Side-chain substitutions in a minibinder for a CopY family regulator

The starting design is an 84-residue minibinder with three helices, modelled with its second and third helices lying against a helical surface of a CopY family transcriptional regulator from Actinomycetes. All structures and binding effects described here are predicted by computer, and none has been measured in a laboratory.

Target sequence: MSAEPVGSAHGYIRSRADYLTRLRRIEGQARGLQRMVEEDQYCIDILTQVSAMTKALQAVALGLLADHIGHCVVNAAAAGDSAEAQAKLTEANEAIARLVRS

Starting binder sequence: SDDDDEIARRLERALRRQQRRMRRLERAMRRNHHRVRRDADEAVRLFNGLVRAFRLAMRAGDRKLAFQILQTIARLLRVLAESL

The two are predicted to dock like this:
């Protein structure tokens, strides 16, 4: 009874199409920012849009990291390949560190 | 051995502490409804993958790998907390 996962999560990988759809929306947000700057819109309104775009990119980054863990680290651990699991985990740690710096 | 059993018990307790922390973070992330909901879903997926990897390592007796996974979990939760 002690092992219930945190939240309701599927053990699935996001599709390439889902990531591309998210990225196309972010591309549209960037074009919107260009227009706001061209029109000299109030800077606080522009910063609000920048924050929204940043959050959208962070969600994509978290999803890609979840895919890495689900494919690489879990598969290596399941195979008993400790060295491979450690190597893939090191890659994930480096990616997490880059998230903080971005 | 008795030392290995104690190590295993300590690792399991540490995992439970991280699970409690993650539940609190999930609730905090979801309170900022639409803008943060996607982040919470992806963060939960990532956390659950690490927990699954931890349990596989524990079943295999690989305490070193299990500990390294816990360190990764702790790092992830610090990153999530700082982004709030």

On the binder's second helix, E42 forms salt bridges with target R14 and R22, and R45 forms one with target D67. Binder L46, L50 and L56 follow a nonpolar strip running from target L65 to A78. The third helix rests on target A85, Q86, L89, N93, I96 and V100. Each trial alters the running best, initially this design, and substitutions always refer to the binder.

Trial 1. What happens with E42L and G49A, both in the second helix?

Prediction: The variant scores below the starting design. E42L removes the charge that pairs with target R14 and R22, while G49A adds a methyl group near target I69 and V74. Losing the salt bridges may be the cost, but the variant has no reliable placement and the two effects cannot be separated.

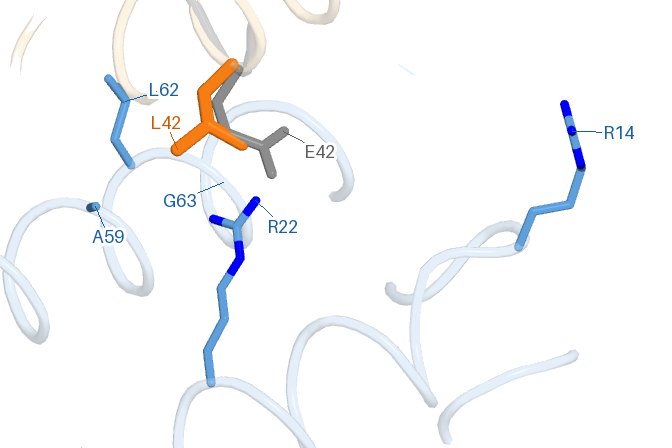
E42L with target R14, R22, A59, L62 and G63, showing the old side chain in gray, the new one in orange and target residues in blue. Here and below, any dashes link polar atoms that lie close in one sampled model; a bond that most other predictions lack is treated as absent in the text.

Trial 2. How do L56A in the second helix and F67G in the third fare?

Prediction: The predicted effect is negative. L56 lies against target A77 and A78, whereas F67 makes no consistent target contact. Glycine might loosen the third helix, though the model gives no trustworthy complex to check.

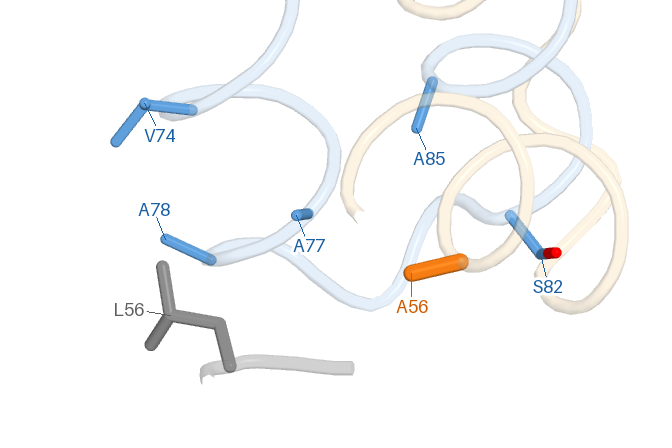
L56A, laid onto the earlier design's pose, with target V74, A77, A78, S82 and A85.

Trial 3. What about D62N in a loop, with K64S and T72S in the third helix?

Prediction: Binding becomes less likely, by the model. Beforehand, D62 hydrogen-bonds to target S82, K64 grazes target Q86, and T72 touches target L89 and hydrogen-bonds to N93. Serine keeps threonine's hydroxyl without its methyl group, so packing may suffer, but the new contacts are uncertain.

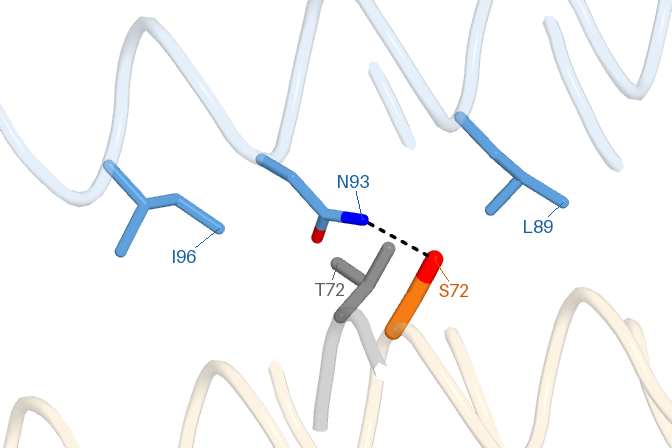
T72S with target L89, N93 and I96.

Trial 4. What does pairing G49A with L56A do?

Prediction: Predicted affinity rises, and both substitutions enter the running best. A49 rests on target I69, which glycine only brushes, and A56 still reaches target A77 and A78. A few contacts disappear elsewhere, including binder R52 with target V74. Alanine favors helices more than glycine does, which may help. Both substitutions appear in earlier, lower-ranked pairs, casting suspicion on their partners there.

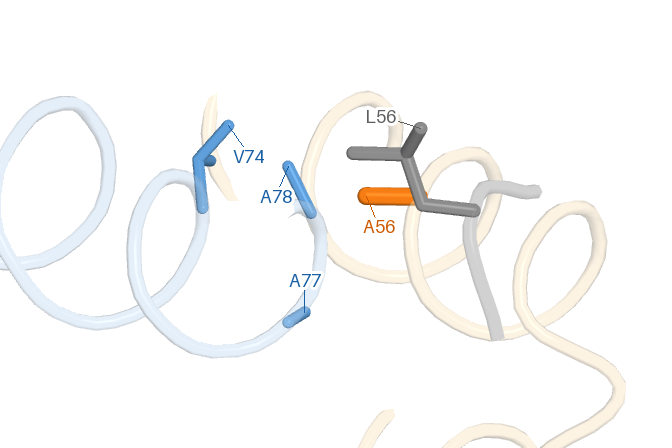
L56A with target V74, A77 and A78.

Trial 5. How does the design respond to A43V and A49W in the second helix, plus R75N in the third?

Prediction: It scores above the running best, and all three are carried forward. Where alanine meets only target I69, W49 spreads over target A66, I69, G70 and V74, reaches G11, Y12 and I13, and hydrogen-bonds to the Y12 backbone. Target G70 has no side chain, which plausibly leaves room for a broad ring. V43 only skims target L62, and N75 largely gives up arginine's contact with target I96. Tryptophan is not tested alone, so the gain belongs to the group.

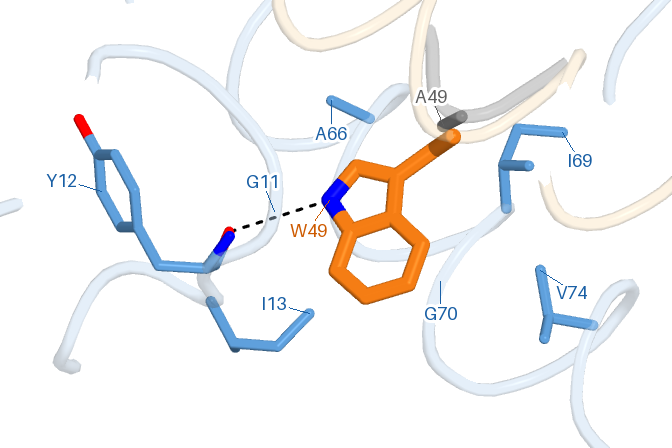
A49W with target G11, Y12, I13, A66, I69, G70 and V74.

Trial 6. What follows from D39E in the loop before the second helix and Q68V in the third helix?

Prediction: Predicted affinity falls sharply. D39 touches target A59, while the longer E39 also forms salt bridges with target R14 and R22. Position 68 trades target Q86 for L89. The binder shifts, and its E42 loses target R22, A59 and L62, suggesting that the new salt bridges come at the expense of a better arrangement.

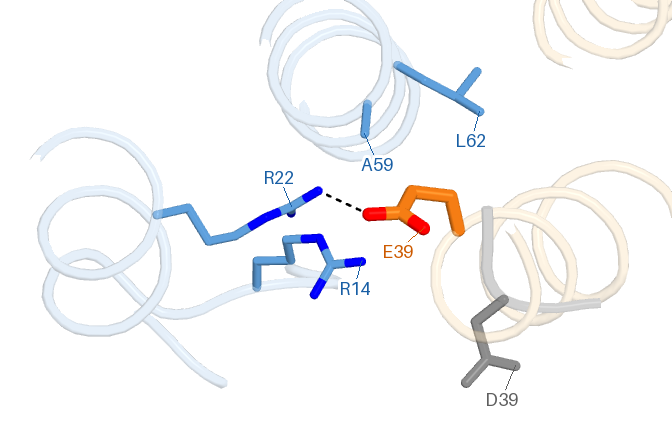
D39E, with the old binder laid onto the new pose, beside target R14, R22, A59 and L62.

Trial 7. What if A56L restores the original leucine?

Prediction: The variant scores below the running best, so alanine stays. Either side chain contacts target A77 and A78, and the leucine variant even regains contacts elsewhere with target V74 and I96. The contacts do not explain the result, though a small residue may let the helices sit together more comfortably.

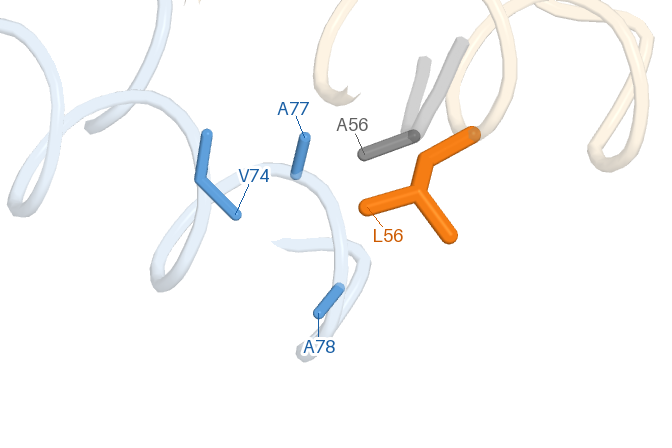
A56L with target V74, A77 and A78.

Trial 8. What is the effect of R45A and A53I in the second helix, with L65F in the third?

Prediction: The predicted effect is strongly negative. Alanine cannot reproduce R45's salt bridge to target D67 or its hydrogen bonds to target Y19 and the backbone of Y12 and G63. The other substitutions add bulk where A53 meets target V74 and binder L65 meets target A77, A85 and Q86. With no dependable pose, lost bonds and crowding both remain possible causes.

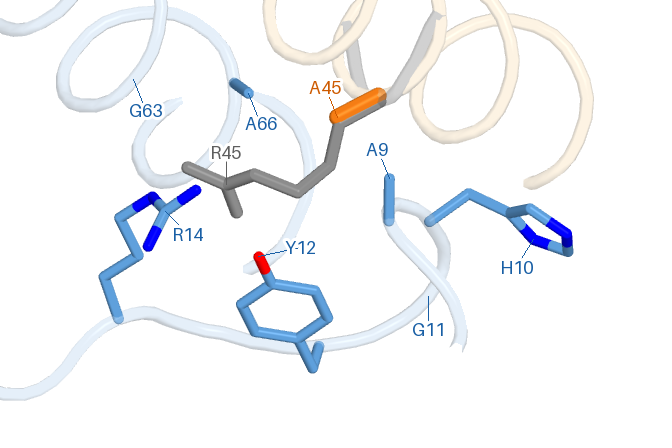
R45A, laid onto the earlier design's pose, with target residues including H10, Y12, R14, G63 and A66.

Trial 9. What does the loop substitution R38Y do alone?

Prediction: The design is more likely to bind, by the model, and becomes the running best. R38 hydrogen-bonds to target Q58 and the L99 backbone, whereas Y38 lies against target L62. Neighboring binder R37 now bonds to the backbone of target L99 and V100. The loop thus appears to gain nonpolar packing while keeping a polar attachment.

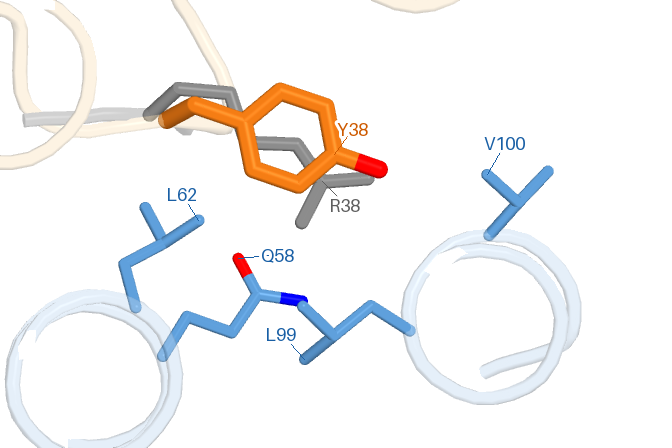
R38Y with target Q58, L62, L99 and V100.

Trial 10. How does R45K, which keeps the positive charge, compare?

Prediction: Predicted affinity falls. R45 pairs with target D67, touches A66 and hydrogen-bonds to the G63 backbone, while lysine holds no lasting contact. Charge alone seems insufficient, probably because arginine's flat guanidinium group can donate hydrogen bonds in several directions.

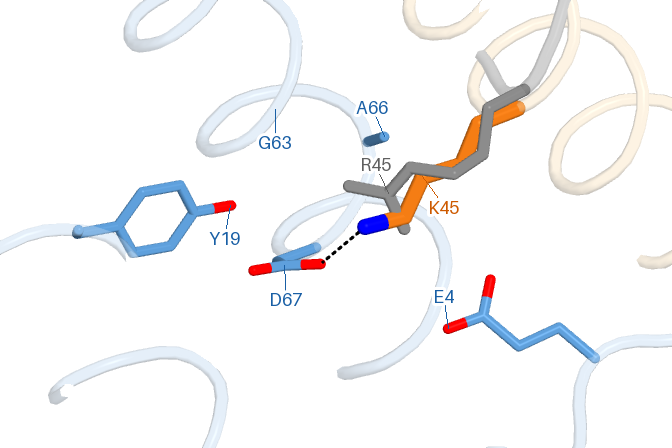
R45K with target E4, Y19, G63, A66 and D67.

Trial 11. What comes of Q68S in the third helix?

Prediction: It scores about level with the running best and is not carried forward. Glutamine leans on target Q86, and serine hydrogen-bonds to the same residue, apparently an even exchange.

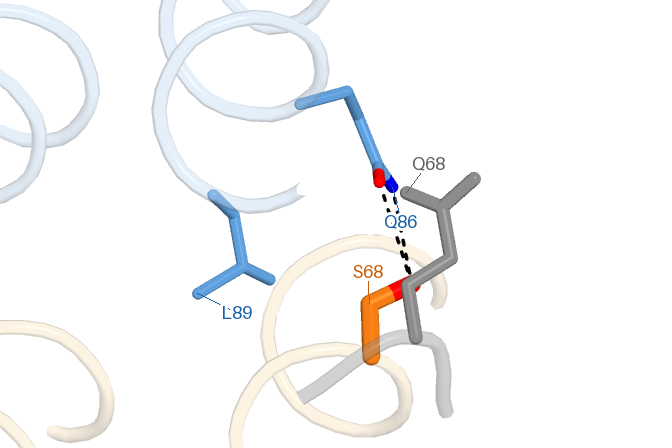
Q68S with target Q86 and L89.

Trial 12. What about R37F in the loop, with K64E and I69L in the third helix?

Prediction: The variant scores far below the running best. Phenylalanine cannot make R37's hydrogen bonds to target L99 and V100, E64 loses a faint contact with target Q86, and binder L69 loses isoleucine's contact with target L89. The binder also moves, taking W49 and L50 off target I69. Any of the three substitutions could contribute.

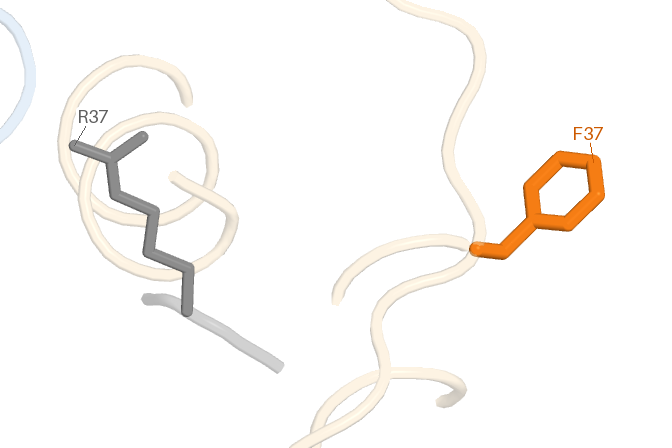
R37F, with the old binder laid onto the new pose and no target residue near enough to draw.

Trial 13. How do W49Y, A53V and T72N work together?

Prediction: By the model, binding is much less likely. Tyrosine offers a smaller ring to the patch around target G70, valine adds bulk beside target V74, and asparagine changes the shape presented to target L89 and N93. No convincing complex emerges to show which matters most.

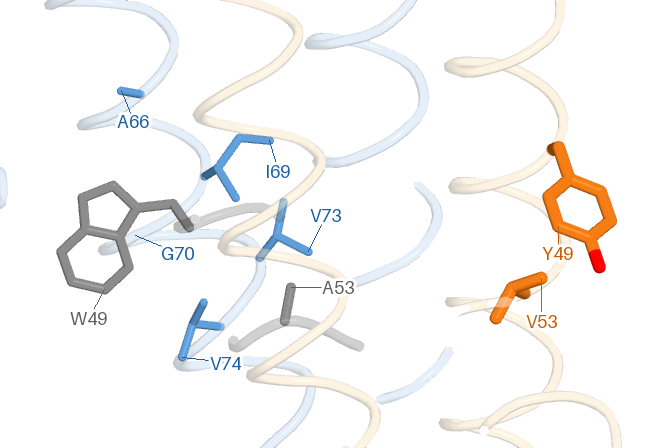
W49Y and A53V, laid onto the earlier design's pose, with target A66, I69, G70, V73 and V74.

Trial 14. What happens when Y38R joins E42R and L46I?

Prediction: Predicted affinity falls steeply. Y38R removes the ring that rests on target L62, E42R puts a positive charge where glutamate pairs with target R22, and L46I reshapes the side chain against target L65 and A66. Charge repulsion is a reasonable suspect, but the variant's position is unresolved.

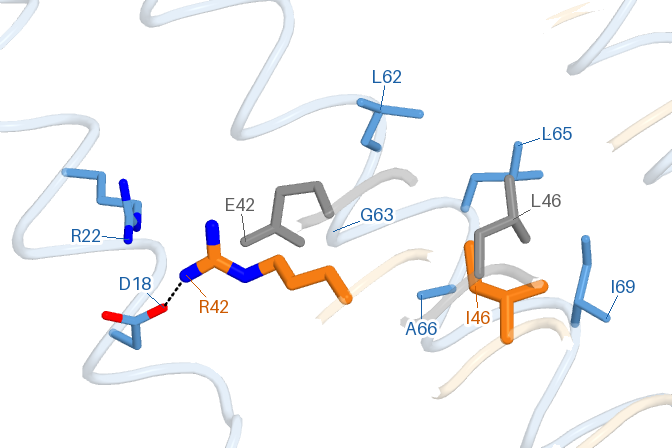
E42R and L46I with target D18, R22, L62, G63, L65, A66 and I69.

Trial 15. What does L65I do in the binder's third helix?

Prediction: The predicted effect is large and negative. Leucine touches target A77, A85 and Q86; isoleucine keeps the latter two but exchanges A77 for S82. Binder W49 also loses target I69, although some contacts form elsewhere. The two side chains are the same size, so branching next to the backbone probably fits this spot poorly.

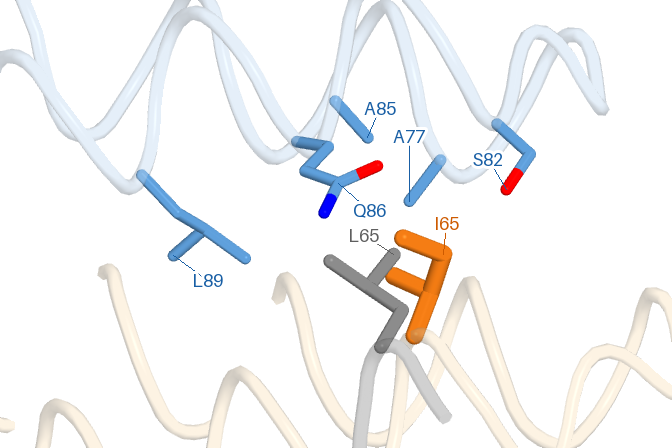
L65I with target A77, S82, A85, Q86 and L89.

Trial 16. Where do R37H, T72A and V79T leave the design?

Prediction: It scores far below the running best. H37 lacks arginine's bonds to the target L99 and V100 backbone. A72 loses the hydrogen bond to target N93 and scarcely reaches L89. T79 still touches target V100, but brings a hydroxyl to a nonpolar contact. These costs may add up.

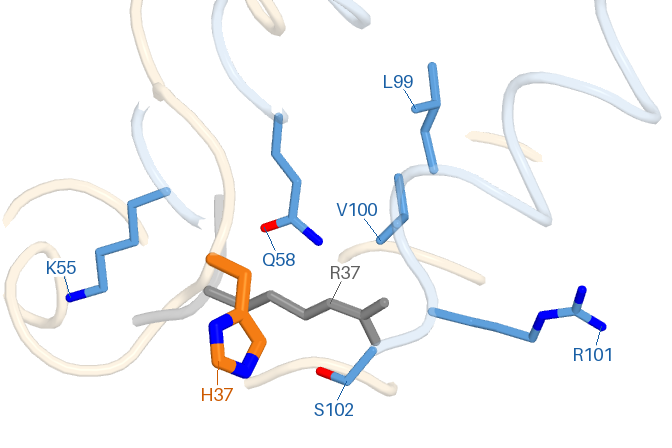
R37H with target K55, Q58, L99, V100, R101 and S102.

Trial 17. How do R37Q and Q68D fare?

Prediction: Predicted affinity is essentially unchanged, and the running best stays. Q37 rests against target Q58 in place of arginine's backbone bonds, while D68 turns a packing contact with target Q86 into a hydrogen bond. Binder R45 loses its contact with target A66. Either R37's bonds are dispensable or the new contacts compensate.

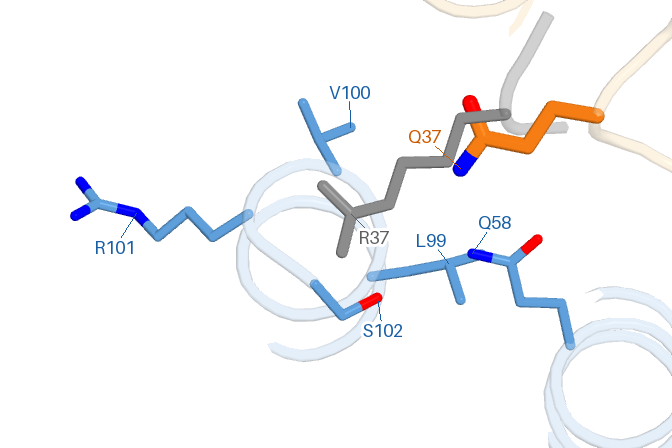
R37Q with target Q58, L99, V100, R101 and S102.

Trial 18. What results from R45H and A57E in the second helix?

Prediction: The model makes this variant far less likely to bind. Histidine is shorter than arginine and mostly uncharged, so it probably cannot maintain the links to target D67 and G63. A57E introduces a charge near nonpolar target A77. Neither explanation can be checked, as the complex is too uncertain.

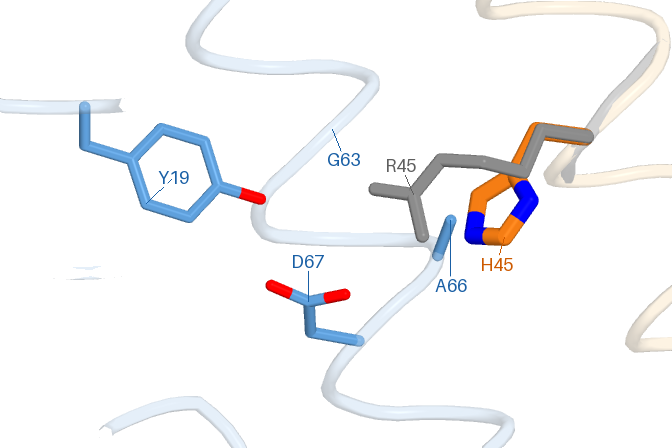
R45H, laid onto the earlier design's pose, with target Y19, G63, A66 and D67.

Trial 19. What do Y38W, E42F and R52I do together?

Prediction: Predicted affinity falls a long way. Position 38 moves from target L62 to L99, F42 gives up the salt bridge with target R22 and lies against L62, L65, A66 and L99, and I52 meets target V74 more fully than arginine does. The binder shifts and R37 loses its backbone bonds. The added nonpolar contact apparently fails to repay what is displaced.

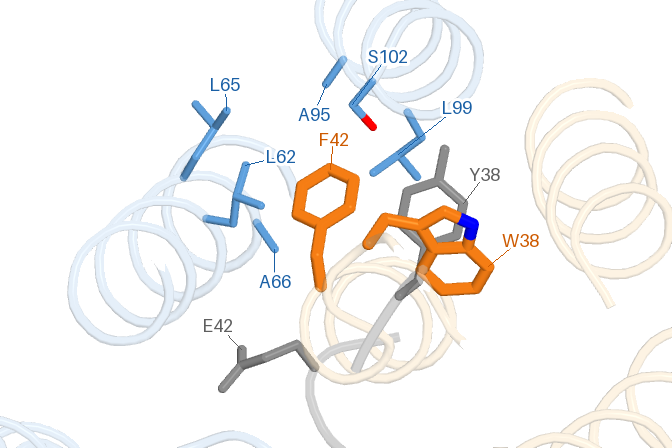
E42F and Y38W, with the old binder laid onto the new pose, beside target L62, L65, A66, A95, L99 and S102.

The best design overall comes from trial 9. It carries R38Y, A43V, G49W, L56A and R75N, scores far above the starting design, and has a confidently predicted interface.

Final binder sequence: SDDDDEIARRLERALRRQQRRMRRLERAMRRNHHRVRYDADEVVRLFNWLVRAFRAAMRAGDRKLAFQILQTIANLLRVLAESL

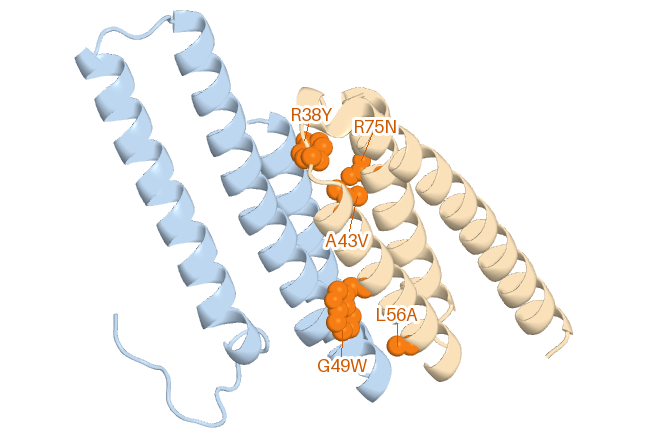
The whole final complex, with the target in pale blue, the binder in pale orange and side chains that differ from the start as orange spheres.

The predictions favor a binder that covers the target's nonpolar strip with closely fitted side chains. Single substitutions support tyrosine over arginine at binder position 38, against target L62; alanine over leucine at 56, against target A77 and A78; and leucine over isoleucine at 65, between target A77 and A85. The best design also lays W49 across target A66, I69, G70 and V74, flanked by binder L46, L50 and A53, although the evidence for tryptophan comes from combined substitutions.

Around that strip, the predictions favor arginine at binder position 45, reaching target D67 and the G63 backbone. Grouped trials also suggest keeping glutamate at 42 for target R22 and threonine at 72 for target L89 and N93, while position 68 accepts several polar residues. The changes to avoid, by the model, are replacing R45, even with lysine, removing or reversing the charge at 42, and adding contacts that pull the binder out of its established pose.